Designing a minibinder for RimM

The target is ribosome maturation factor RimM from Borreliella afzelii.

Target sequence: MFIKGVILSSYGVNGYARIKSISNNFCDFINLKNNKVLLKKSNGFAIEVKVIDVNIKSNSLFLKFEGIDAPESVKPLIGFELWVDDSLASSLKEGEYYLGKLIGYTIVNDNRKLGEVVAFFEYLNNVFLEVKVGIKFFFIPFLSIYIGNIDAREKTIELKVLDLLR

Starting binder sequence: GRIRLRRPVRGVPIEVEAVGPLLRIRFEREDEDEDEDEDEEVDGVVVVVAEQAEPILQALSNAPNSRRARLVVEALRLYLEEVRQ

Every complex described here is a computed model, and every outcome is a prediction rather than a measurement.

Problem: The starting binder is the first working design. How does a candidate with the loop edit D37E compare?

Solution: It ranks about the same and is not kept. Binder D37 only grazes target Y11. Glutamate preserves the charge and adds length, but the candidate cannot be placed reliably, so its contacts are unknown.

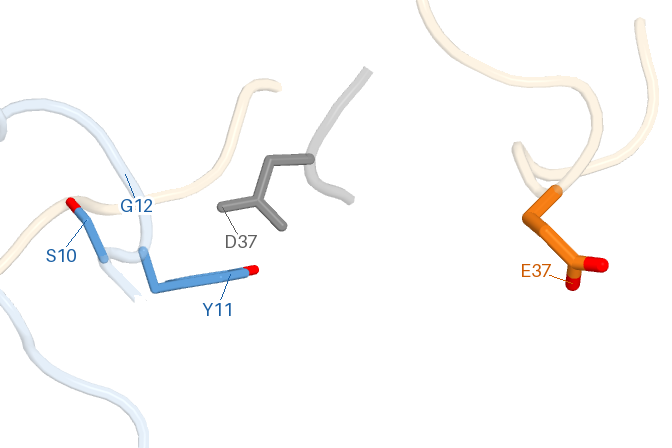
D37E is overlaid on the earlier pose near target S10, Y11 and G12, with the old side chain gray, the new one orange and target residues blue. In every panel, a dashed line is a polar contact in that particular model; the text goes by what most predictions agree on, which may be fewer bonds.

Problem: What happens when the binder's loops receive E38I and P64W?

Solution: The candidate ranks lower. Neither original residue holds a consistent target contact, and the new complex is uncertain. Both edits add hydrophobic surface, but the contacts do not explain the decline.

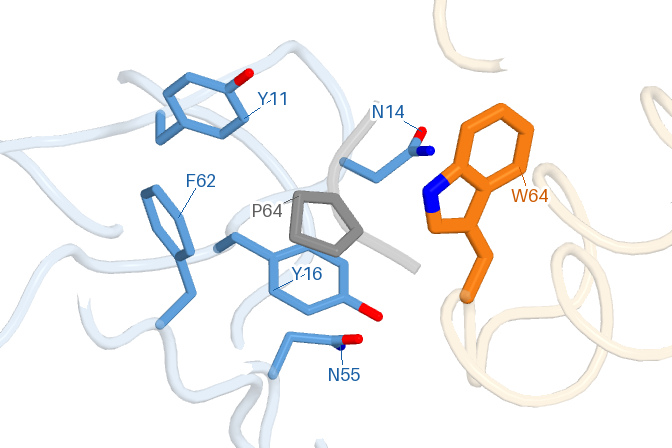
P64W is overlaid on the earlier pose near target Y11, Y16 and F62.

Problem: How does the binder fare with L22I in its third strand and A59Q in its first helix?

Solution: This pair ranks lower. Binder L22 rests against target L164, and binder A59 against target F128; their replacements have no dependable placement. Altered branching or a larger polar group may disturb these nonpolar contacts, though neither edit is tested alone.

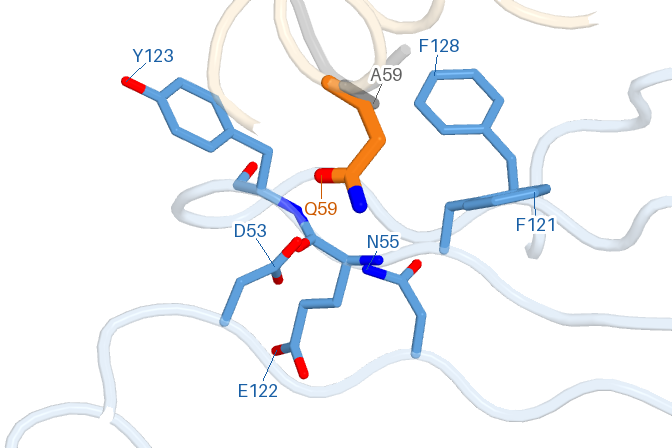
A59Q is overlaid on the earlier pose near target F121, Y123 and F128.

Problem: Where does a candidate with P13R in the second strand and P64R in a loop rank?

Solution: It comes out roughly level, and the working design stays. Binder position 13 has no consistent target contact before or after. The binder moves and its R64 reaches target N59, a contact the proline lacks, without evident benefit.

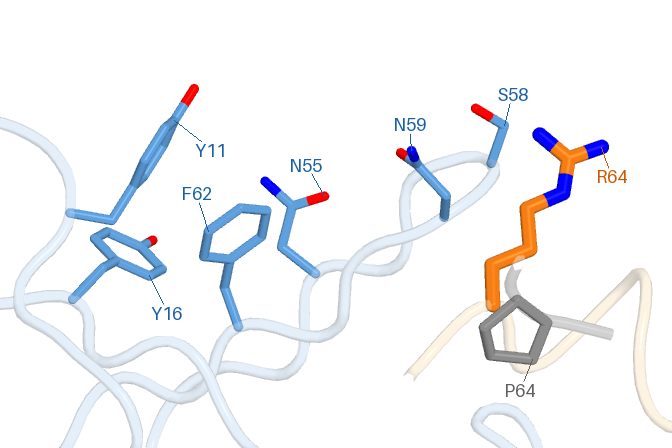
P64R is shown with target N55, S58 and N59.

Problem: What follows from V49L in the fourth strand and P55L in the first helix?

Solution: The candidate ranks far higher and becomes the working design. Binder V49 only brushes target P141 and Y146, whereas the longer L49 settles against both and against target L164. Binder L55 keeps proline's contact with target F128 and adds target N126. As the binder repositions, its L22 leaves target L164 and its N62 loses packing with target Y123. Leucine plausibly fills the nonpolar patch better at 49 and suits a helix better than proline at 55, but the edits share the credit.

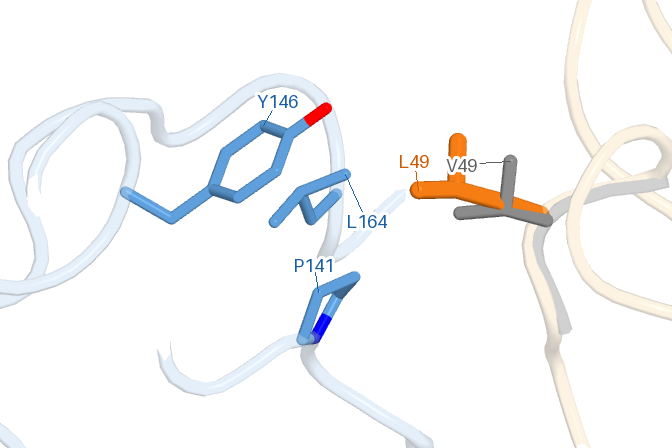
V49L is shown with target P141, Y146 and L164, with the old binder overlaid on the new pose.

Problem: How do the loop edit E28R and the fourth-strand edit V47R affect the ranking?

Solution: Together they rank far lower. Binder E28 has no lasting target contact, but binder V47 forms backbone hydrogen bonds with target F137 and F139 and lies against target F138. The candidate has no reliable pose, and these original contacts make position 47 the likelier cause.

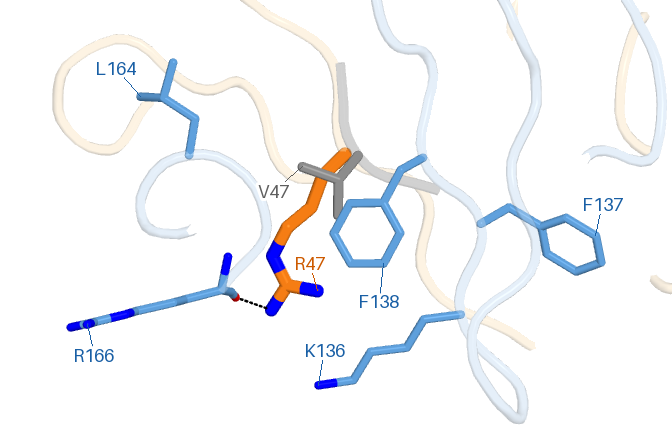
V47R is shown with target F137, F138 and L164.

Problem: What does V47R do alone?

Solution: It also ranks far lower, again without a trustworthy pose, so this edit suffices for a large drop. Valine favors strands and offers a compact nonpolar surface to target F138. A long, charged arginine probably fits that setting poorly.

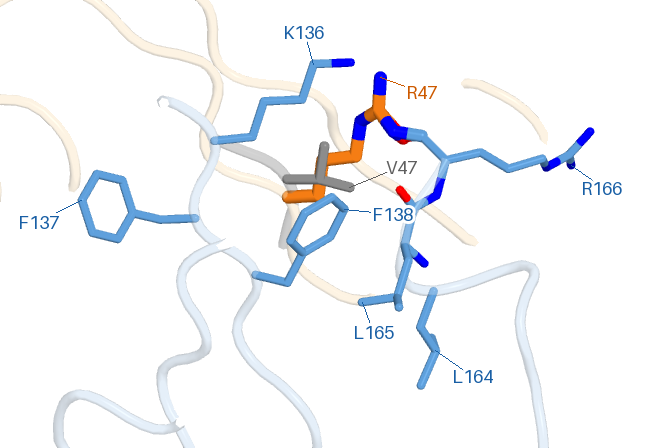
V47R is shown with target K136, F138 and R166.

Problem: How does V47R fare alongside Q58R in the first helix?

Solution: The ranking is again far lower. Binder Q58 lies against target Y123 in the working design, while neither new arginine can be placed with confidence. Q58R does not rescue V47R, and its own effect remains unknown.

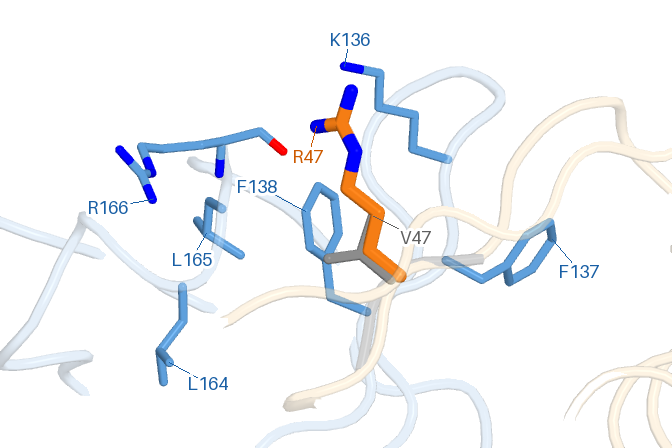
V47R is overlaid on the earlier pose near target F138, L164 and R166.

Problem: What is the result of L55M and I56Q, neighbors in the first helix?

Solution: This candidate ranks far lower. Binder L55 touches target N126 and F128, and binder I56 touches target F128 and F139. The edited complex is unresolved. Methionine remains nonpolar, so polar glutamine beside the aromatic rings is the more plausible, though unproven, cause.

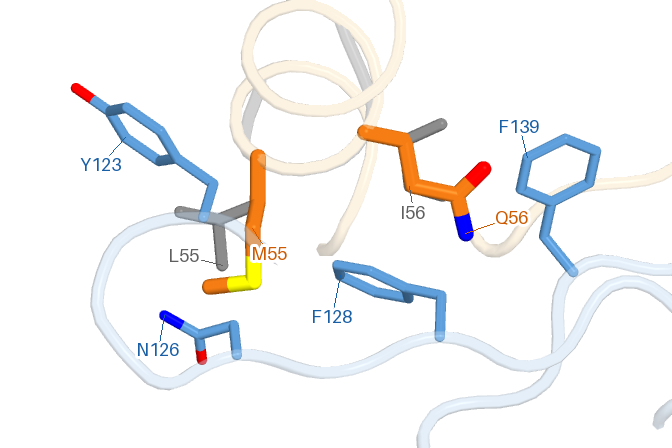
L55M and I56Q are overlaid on the earlier pose near target N126, F128 and F139.

Problem: Where do V19F in the second strand and I56Y in the first helix leave the binder?

Solution: It ranks far lower. Binder V19 only skims target R166, while binder I56 sits against target F128 and F139. Tyrosine may be too bulky there, but with paired edits and no dependable pose, that is an inference.

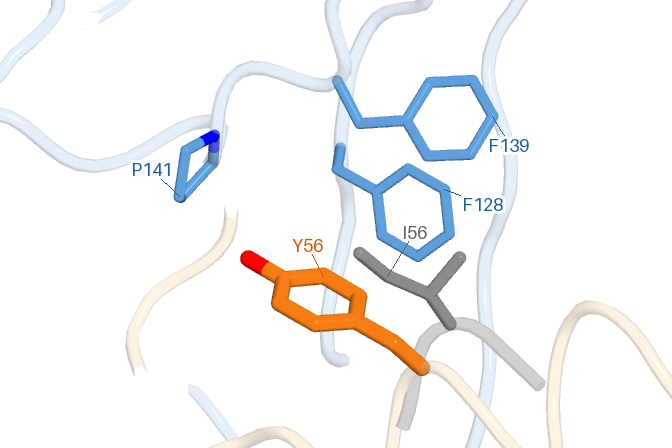
I56Y is shown with target F128, F139 and P141.

Problem: How does a candidate with L49I in the fourth strand and A63I in a loop compare?

Solution: It ranks far lower than the working design. Binder L49 meets target P141, Y146 and L164, and binder A63 meets target F121. Isoleucine branches nearer the backbone than leucine and is much larger than alanine, so either fit could suffer. The uncertain model cannot distinguish them.

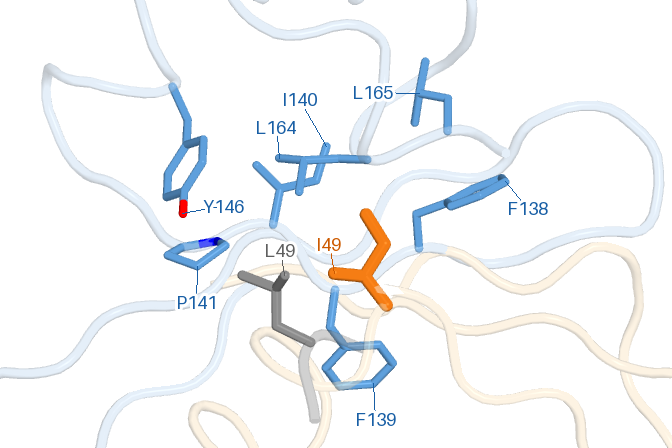
L49I is overlaid on the earlier pose near target P141, Y146 and L164.

Problem: What happens with G44V in the fourth strand?

Solution: The candidate ranks higher, and G44V joins the working design. Binder G44 scarcely reaches target I135. Valine supplies a side chain that meets target F137, and binder V42 gains contact with target I135. Added nonpolar packing and valine's preference for strands probably both help.

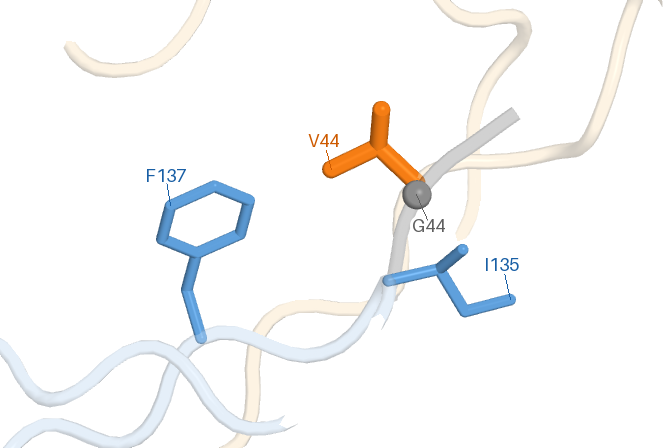
G44V is shown with target I135 and F137.

Problem: What comes of D43N, in the loop before the fourth strand, together with I56L in the first helix?

Solution: The pair ranks higher, and both edits are carried forward. Binder D43 only grazes target I135, but N43 lies against target I135 and K136 and forms a backbone hydrogen bond with target F137. Binder L56 keeps isoleucine's contact with target F128 but not with F139.

The binder also moves. Its L22 reaches target Y146, and its R24 leaves the like-charged target K136 and bonds to the backbone of target D163, although binder R26 now approaches that lysine. Binder V42 and V44 lose their respective contacts with target I135 and F137. Strand pairing that extends to position 43 may explain the gain, but neither edit is isolated.

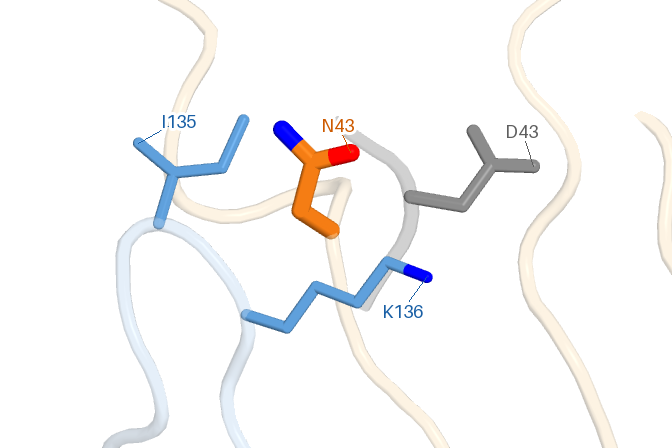
D43N is shown with target I135 and K136, with the old binder overlaid on the new pose.

Problem: How do Q52M and N62R, both in the first helix, fare?

Solution: They rank lower. Binder M52 keeps glutamine's contact with target F128 and adds target P141. Binder R62 lies against target Y123, which N62 only brushes, and bonds to the backbone of target E122. The repositioned binder regains contacts from its V44 and V47 to target F137, but its L22 leaves target Y146, and its R24 loses target D163 and replaces R26 near target K136. These distant losses may outweigh the gains.

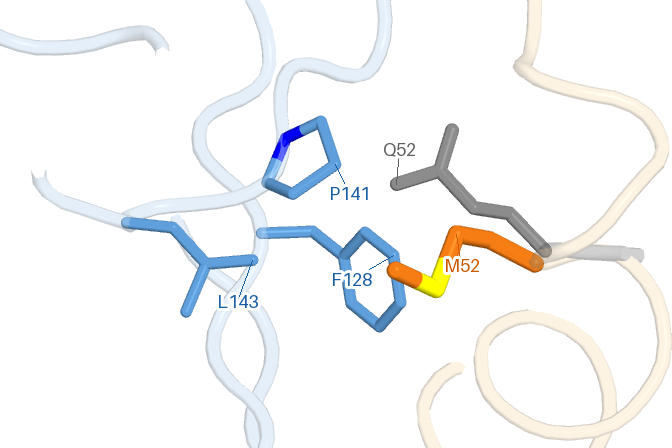
Q52M is shown with target F128, P141 and L143, with the old binder overlaid on the new pose.

Problem: What does V47R do in the present working design?

Solution: The candidate ranks lower. Like valine, binder R47 keeps a backbone hydrogen bond with target F139 and touches target L164. However, binder R24 and R26 lose their respective bonds to the backbone of target D163 and R166, and R26 leaves target K136. Another positive side chain may unsettle these arginines.

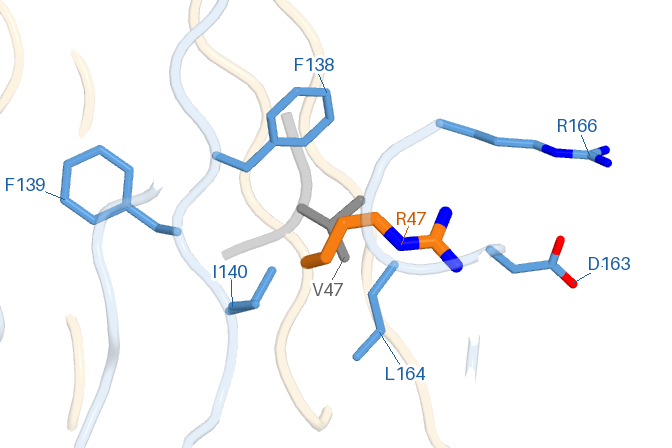
V47R is shown with target F139, D163, L164 and R166.

Problem: Where does the combination of V47R and Q52M rank?

Solution: It ranks far lower. Binder R47 retains the backbone bond with target F139 but trades valine's contact with target L164 for a bond to the backbone of target R166. In the altered pose, binder M52 adds target P141 and binder A59 adds target Y123, while binder R24 and R26 lose the same bonds as with V47R alone. The new contacts apparently fail to compensate.

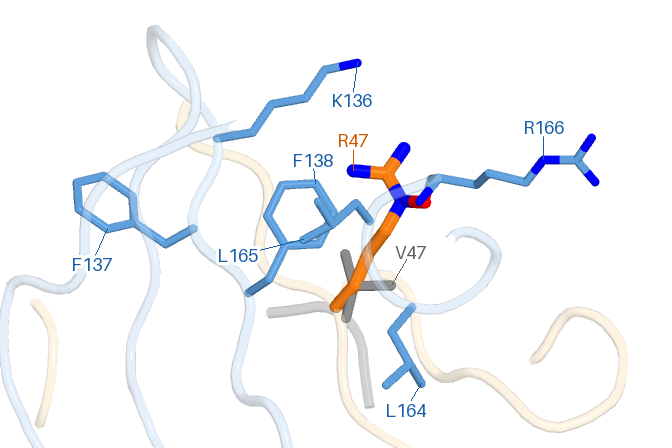
V47R is shown with target F138, L164 and R166, with the old binder overlaid on the new pose.

Problem: What is the effect of R68I in the second helix?

Solution: The candidate ranks lower. Binder R68 forms a salt bridge with target E130 and leans against target F137. Isoleucine keeps the latter contact and adds target F139, but cannot pair with a charge. The salt bridge seems worth more than the extra packing.

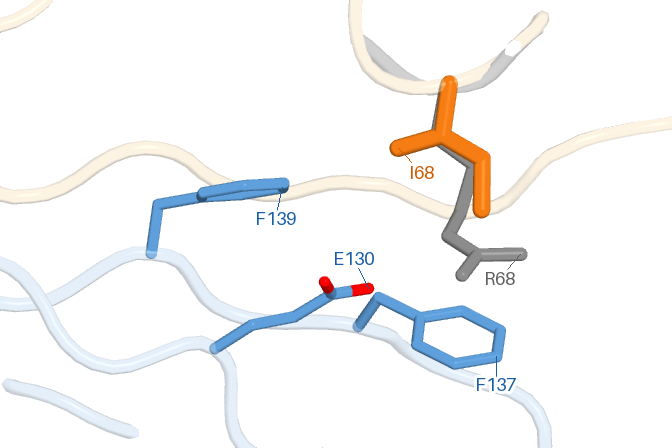
R68I is shown with target E130, F137 and F139, with the old binder overlaid on the new pose.

The best design overall carries D43N, G44V, V49L, P55L and I56L. It ranks far higher than the start, and its interface is predicted with confidence.

Final binder sequence: GRIRLRRPVRGVPIEVEAVGPLLRIRFEREDEDEDEDEDEEVNVVVVVLAEQAELLLQALSNAPNSRRARLVVEALRLYLEEVRQ

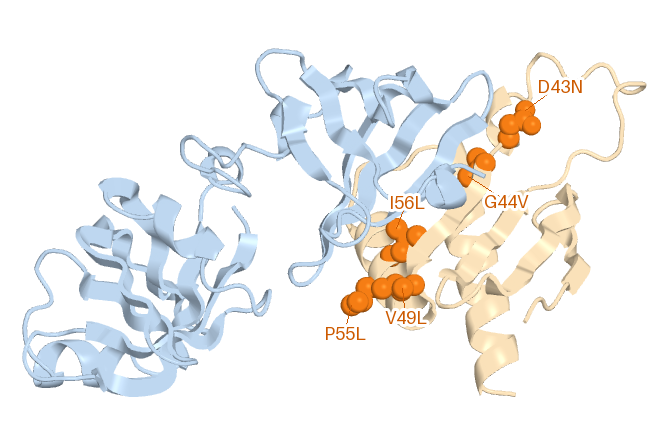
The final complex shows the target in pale blue, the binder in pale orange and side chains that differ from the start as orange spheres.

The predictions favor a binder strand that pairs with the backbone of target F137 and F139, here through binder N43, V45 and V47. Along that strand they favor compact nonpolar side chains, notably valine at 44 and 47, with leucine at 49 facing target Y146.

They also favor nonpolar cover for target F121, Y123, F128 and F139, supplied by binder leucines at 55, 56 and 60 and alanines at 59 and 63. Around this core, binder R68 pairs with target E130, while binder R24 and R26 bond to the backbone at the target's C-terminal end.

The predictions argue most directly against arginine at binder position 47 and against replacing R68 with isoleucine. Paired edits also suggest caution with polar or bulky aromatic residues at 56, larger residues at 59 and 63, and isoleucine at 49. Added contacts alone do not ensure a higher rank, so each is best weighed against what the rest of the modeled interface loses.